The target was a cupin from the Bacteroidota/Chlorobiota group.

Target sequence: MKNNLFERPQDLNDKFEHFLTLFPDNIESENYNDSDENKSGIQIERIISAGHITPEGRWLEQEKNEWVILIKGNADILFFDESKFLLNAGDHLFIPAGVKHRVTKTSSDPECIWLAVHFKS

Starting nanobody, numbered sequentially along the chain: EVQLVESGGGLVQAGGSLRLSCVASGITVFYAEMAWYRQPPGNERDWVATIIGLATSKADSVKGRFTVSRDNAKNTLYLQMNSLEPEDTATYYCWDENRKIWGQGTLVTVSS

Backbone model:
């Protein structure tokens, strides 16, 4: 089925972050149950954000590796080691599993559109 | 109109485990930043954990013991609570940051 990353839900607030699962981690297998080997280990999301930031004093981390590309807009990402990346459309990052980071800026005009690929090591 | 309904609370002995659920209804898509808060008896609500997409952040007091997760296909947020202590006794609430909506809460009582 064909979809478009730029299609936007109409009911989003002024400052927001919206996730749409494009490729779920729960693809069935004949042995699917409660183990990691029953999942693909890959998840793909489209993210739309406009003005949303990770609050100061909070740090995000995740179980899977993340490759993320900013398709539209501009944004800043701060890592716990104080590395800061200023992103424009077309820029992409690899965020290893367990690495603490914060989104410190997302543009509202234009809003940010991201594509994120999450995968196990 | 979005409504959040928590469940899974109850009485548990110290050292035990519980899994809380928060089901969103009245929407077709479960969005962005979700969180768990807790309100101990006679106290203010305290932040417990946040999930944004697959990324999480947790209060120091629950690090290593609680895990927040979600199942977007079921519009459900989870809080897995392990190694529970009496200090974890509280009413637990889920929070939708995008819509600024609280759930009604589910009571967790941890006995000695």
């Amino acid at each position: 089925m064909k979809n478009n990353l730029f299609e936007r839900p109409q009911d989003l607030n002024d400052k927001f972050e919206h996730f749409l699962t494009l490729f779920p981690d729960n693809i069935e297998s004949e042995n699917y149950n409660d183990s990691d080997e029953n999942k693909s280990g890959i998840q793909i999301e489209r993210i739309i954000s406009a003005g949303h930031i990770t609050p100061e004093g909070r740090w995000l981390e995740q179980e899977k590796n993340e490759w993320v590309i900013l398709i539209k807009g501009n944004a800043d990402i701060l890592f716990f080691d104080e590395s800061k990346f200023l992103l424009n459309a077309g820029d992409h990052l690899f965020i290893p599993a367990g690495v603490k980071h914060r989104v410190t800026k997302t543009s509202s005009d234009p809003e940010c559109i991201w594509l994120a690929v999450h995968f196990k090591s | 109109e979005v409504q959040l309904v928590e469940s899974g609370g109850g009485l548990v002995q110290a050292g035990g485990s519980l899994r809380l659920s928060c089901v969103a209804s009245g929407i077709t898509v479960f969005y962005a930043e979700m969180a768990w808060y807790r309100q101990p008896p006679g106290n203010e609500r305290d932040w417990v954990a946040t999930i944004i997409g697959l990324a999480t952040s947790k209060a120091d007091s629950v690090k290593g013991r609680f895990t927040v997760s979600r199942d977007n296909a079921k519009n459900t947020l989870y809080l897995q609570m392990n190694s529970l202590e009496p200090e974890d006794t509280a009413t637990y609430y889920c929070w939708d940051e995008n819509r600024k909506i609280w759930g009604q809460g589910t009571l967790v009582t941890v006995s000695s």

All structures and binding effects described here were computed, and none was measured.

Checked in silico, G53P looked like a downgrade. The binder's G53, in CDR2, had only grazed target F19 and E45, and the proline mutant could not be placed reliably on the target. Proline adds bulk and restricts the backbone, either of which may have disturbed the loop.

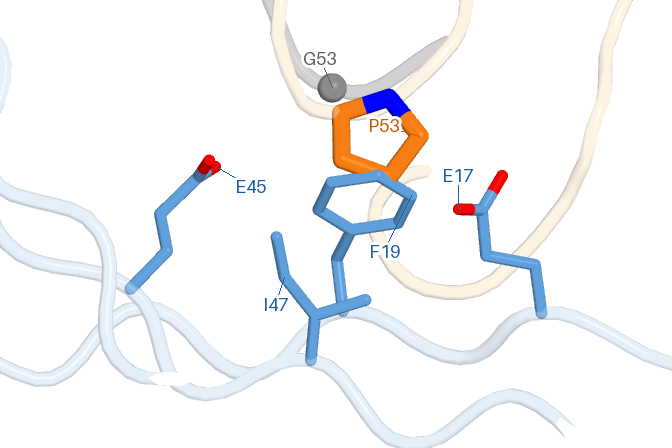
G53P laid onto the earlier pose near target E17, F19, E45 and I47, with the old side chain gray, the new one orange and target residues blue. These views use one predicted model apiece and draw its polar contacts as dashes; the text goes by what most predictions agree on, which may be fewer bonds.

Predicted engagement of the target waned with T56V. This CDR2 threonine had paired backbone to backbone with target E61 and also hydrogen-bonded to that backbone through its side chain. Valine has a similar shape but no hydroxyl, so the missing bond was a plausible cause, although the mutant gave no trustworthy pose to confirm it.

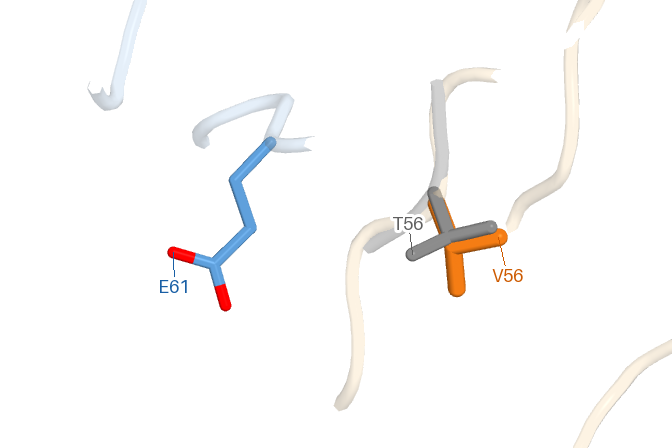
T56V beside target E61.

As a result of T50S, predicted affinity increased, and the mutant became the incumbent. Threonine and serine at this CDR2 position both merely brushed target R58, so the contacts did not explain the benefit of removing a methyl group.

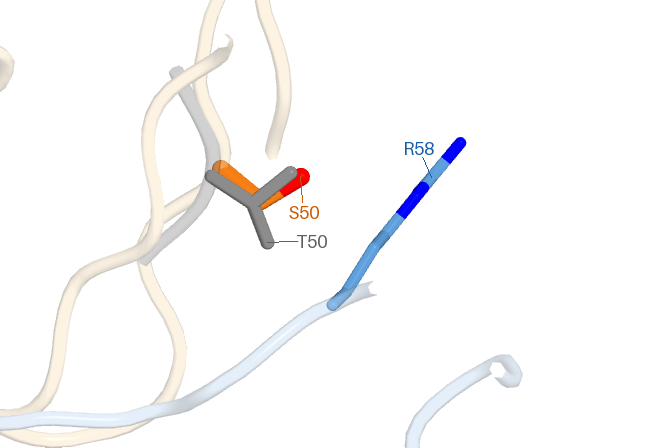
T50S beside target R58.

With G53Y, the modelled complex formed far less readily. As with proline, glycine's light contact with target F19 and E45 gave way to an uncertain pose. Together, the two substitutions suggested that this spot had little room for a side chain or needed glycine's backbone freedom.

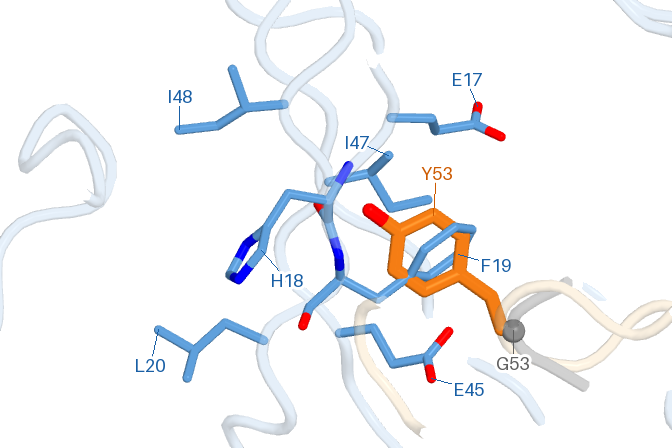
G53Y laid onto the earlier pose near target E17, F19, E45 and I47.

When S57A was applied to CDR2, predicted binding went up, and the mutation was kept. Serine had hydrogen-bonded to the backbone of target W59 and rested against L60, whereas alanine retained only the L60 contact. The hydrogen bond was evidently dispensable, and a small nonpolar group may have suited the neighboring leucine better.

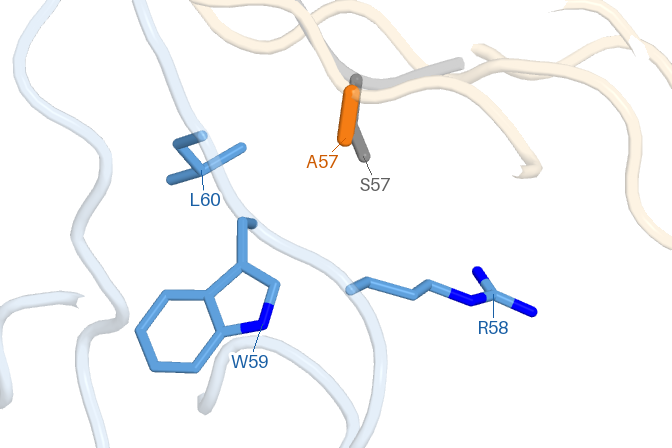
S57A beside target R58, W59 and L60.

F30R was likely an improvement, and it was carried forward. The CDR1 phenylalanine had skimmed target T21, Q43 and E45, while arginine settled against target Y32. Elsewhere, binder R70 gained a salt bridge to target D34. Either firmer contact or added positive charge near an acidic surface could have helped.

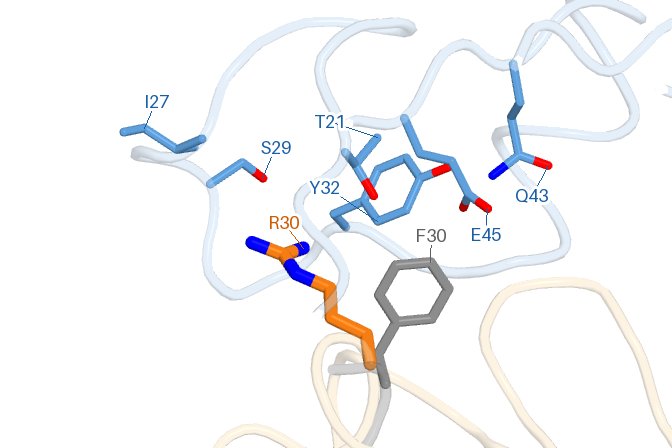
F30R among target T21, Y32, Q43 and E45.

In silico, R30Q looked like a wash, so arginine stayed. Glutamine exchanged the contact with target Y32 for a hydrogen bond to target T21, and the bridge from binder R70 to target D34 disappeared. Neither that bridge nor a charge at position 30 therefore seemed essential. What arginine and glutamine shared was a flexible, polar side chain.

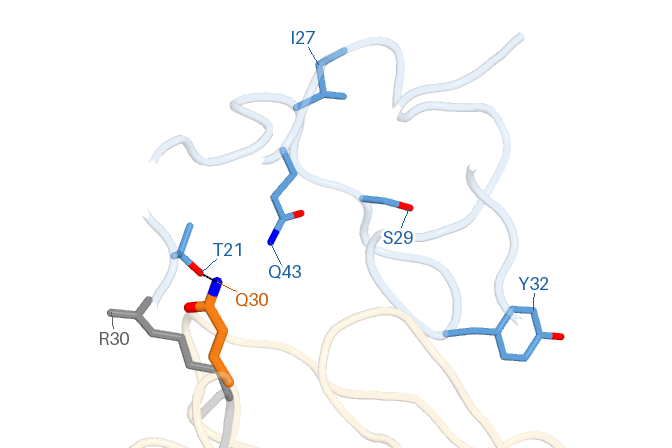
R30Q near target T21, Y32 and Q43.

Modelled engagement fell sharply with A57P. Alanine had leaned on target L60, but proline only grazed W59 and E61, and the pose shifted. Binder T56 lost its backbone pairing with target E61, and binder I52 came away from target L60. New contacts from binder L54 to target E45 and from binder N98 to target F16 did not compensate. Proline probably distorted the stretch of CDR2 that lay along the target's backbone.

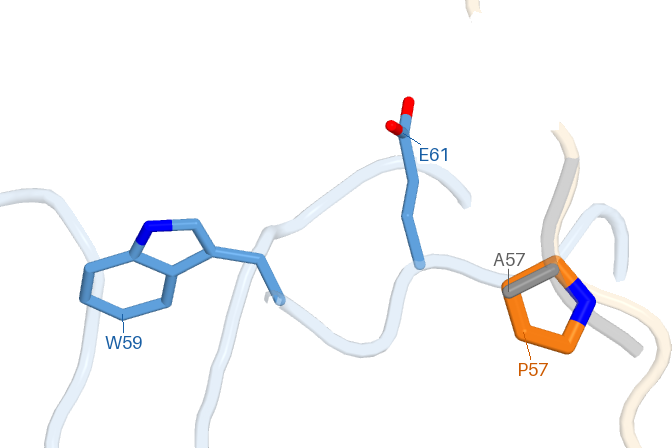
A57P near target W59 and E61, with the old binder laid onto the new pose.

Predicted affinity held after E33S, and the mutation was not adopted. The CDR1 glutamate had hydrogen-bonded to target H52 while sitting close to the like charge of target E17. Serine gave up both and lightly touched target F19, so relief of repulsion may have offset the lost bond. Other contacts were also traded: binder N98 and R99 gained contact with target F16 and binder L54 with E45, while binder A55 left target Q62 and N98 lost its bond to target N13.

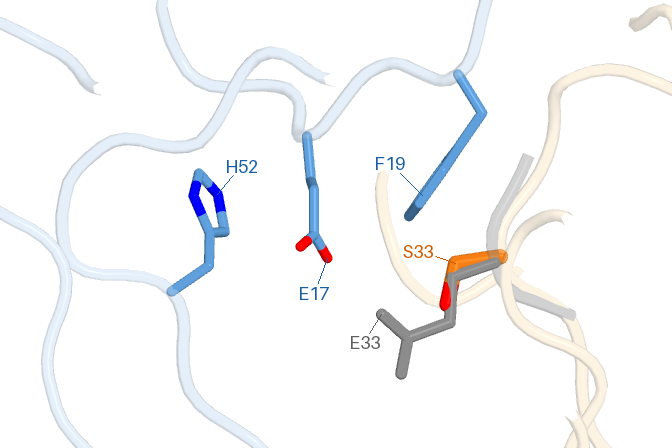
E33S among target E17, F19 and H52.

Upon S50R, the complex was predicted to form much less readily. Serine had sat lightly against target R58, whereas arginine just reached target E61 in a shifted pose. Binder E33 gained a salt bridge to target R58 and binder L54 engaged target E45, but binder Y31 lost its backbone pairing with target F19 and its contact with L20. A long, positive side chain probably fitted poorly beside the target's own arginine.

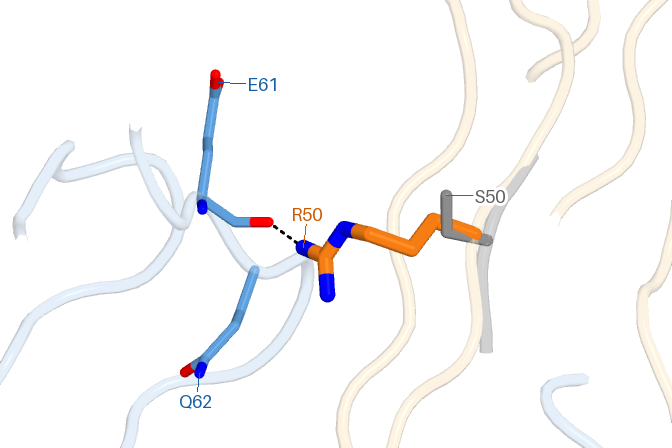
S50R near target E61 and Q62, with the old binder laid onto the new pose.

Applying Y31R to CDR1 raised predicted binding and gave a new incumbent. Tyrosine had lain across target H18, F19 and L20, pairing its backbone with F19. Arginine released L20 but preserved the rest and added a salt bridge to target E30, while binder R30 gained one to target D34. Its long side chain apparently covered the target's strand while bringing positive charge toward nearby acidic residues.

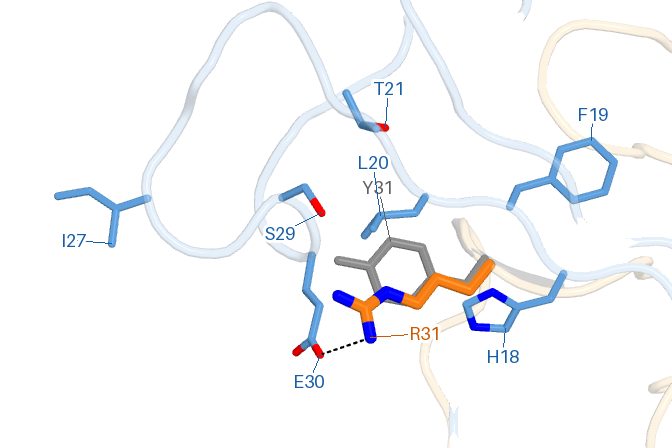
Y31R near target H18, F19, L20 and E30.

I52Y was likely a setback. The CDR2 isoleucine had nestled against target F19, whereas tyrosine lay against target H52 and L60. Binder A55 lost target L60, binder L54 moved from target D34 to E45, and the salt bridge from binder R30 to target D34 broke. The larger ring seemed to unsettle its neighbors while giving up a good hydrophobic match with F19.

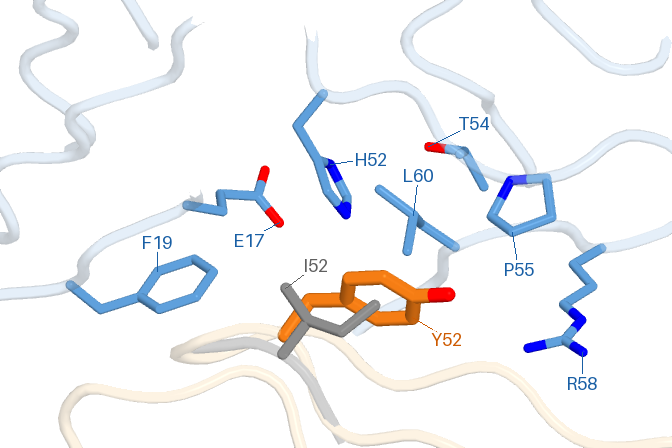
I52Y among target F19, H52, R58 and L60.

Checked in silico on the incumbent that now carried R31, S50R looked like a major downgrade. Serine's faint contact with target R58 was replaced by a pose too uncertain to interpret. With serine preferred to threonine and arginine disfavored in both backgrounds, position 50 appeared to need a small residue.

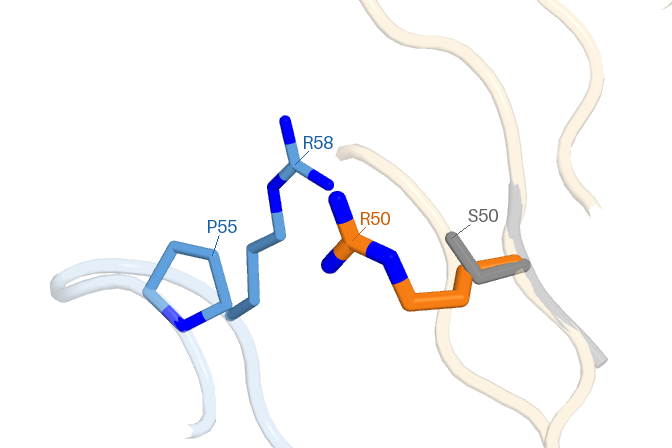
S50R laid onto the earlier pose near target P55 and R58.

Predicted engagement intensified with T28I, which joined the incumbent. This CDR1 threonine had made only glancing contact with target E30, and isoleucine had no consistent target partner. An effect on the loop's shape was possible, but the contacts left the gain unexplained.

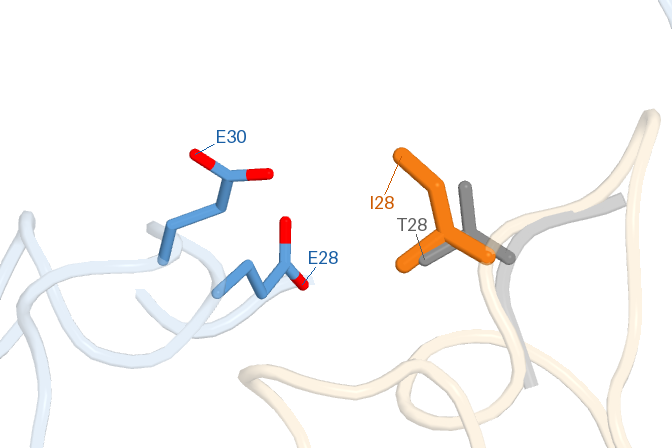
T28I near target E28 and E30.

As a result of the reversion R31Y, predicted affinity decreased. Both residues covered target H18 and F19 and paired with the F19 backbone, and tyrosine even regained L20. By this point R31 no longer showed its salt bridge to target E30, so that bridge alone could not account for the preference. A more general attraction to the acidic surface would have fitted both comparisons.

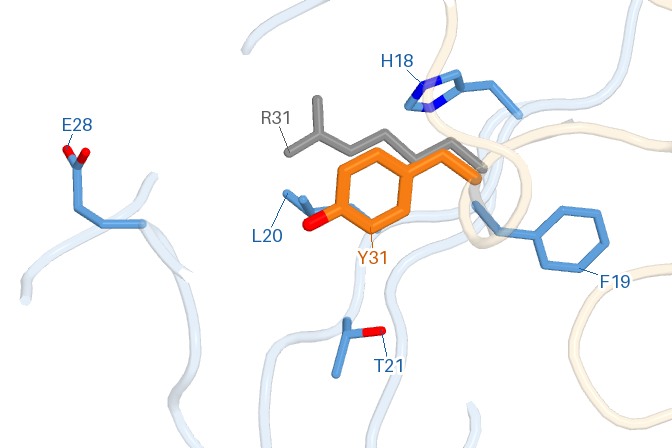
R31Y near target H18, F19 and L20.

With L54T, the modelled complex formed less readily. The CDR2 leucine had lain against target Q43 and H118. Threonine kept H118 and hydrogen-bonded to it but lost Q43, while binder N72 picked up a contact with target N31. Leucine's reach and nonpolar surface were apparently worth more than the new bond.

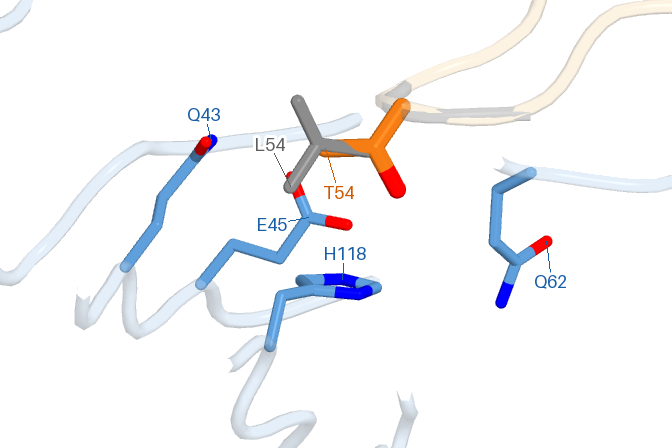
L54T among target Q43, E45, Q62 and H118.

The best design overall was T28I+F30R+Y31R+T50S+S57A. It was predicted to bind far better than the starting nanobody, and its interface was modelled with confidence.

Final sequence: EVQLVESGGGLVQAGGSLRLSCVASGIIVRRAEMAWYRQPPGNERDWVASIIGLATAKADSVKGRFTVSRDNAKNTLYLQMNSLEPEDTATYYCWDENRKIWGQGTLVTVSS

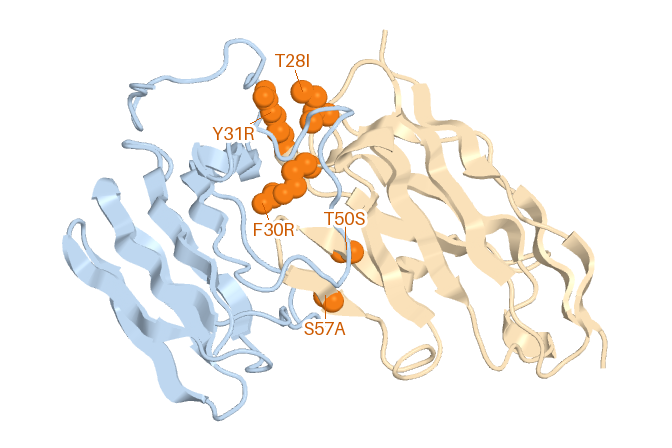
The whole final complex, with the target pale blue, the binder pale orange and the side chains that differ from the start shown as orange spheres.

The predictions favored a binder that held two stretches of target backbone: F19 through binder R31, and E61 through binder T56. Around these, binder I52 covered target F19, L54 covered Q43 and H118, A55 met Q62, and framework W47 met R58. Binder E33 hydrogen-bonded to target H52 but could be replaced by serine. CDR3 contributed untested contacts, with N98 bonding to the backbone of target E17 and R99 forming a salt bridge to target D11.

In CDR1, the predictions favored arginine at 31, a flexible polar residue at 30 and, for unclear reasons, isoleucine at 28. Individual salt bridges came and went, with binder R30 finally pairing with target E45, so none was a dependable anchor. In CDR2, they favored small residues at 50 and 57, glycine at 53, aliphatic side chains at 52 and 54, and threonine at 56. They argued against proline at 53 or 57, tyrosine at 52 or 53, arginine at 50, valine at 56, and giving up leucine's reach at 54 for a hydrogen bond.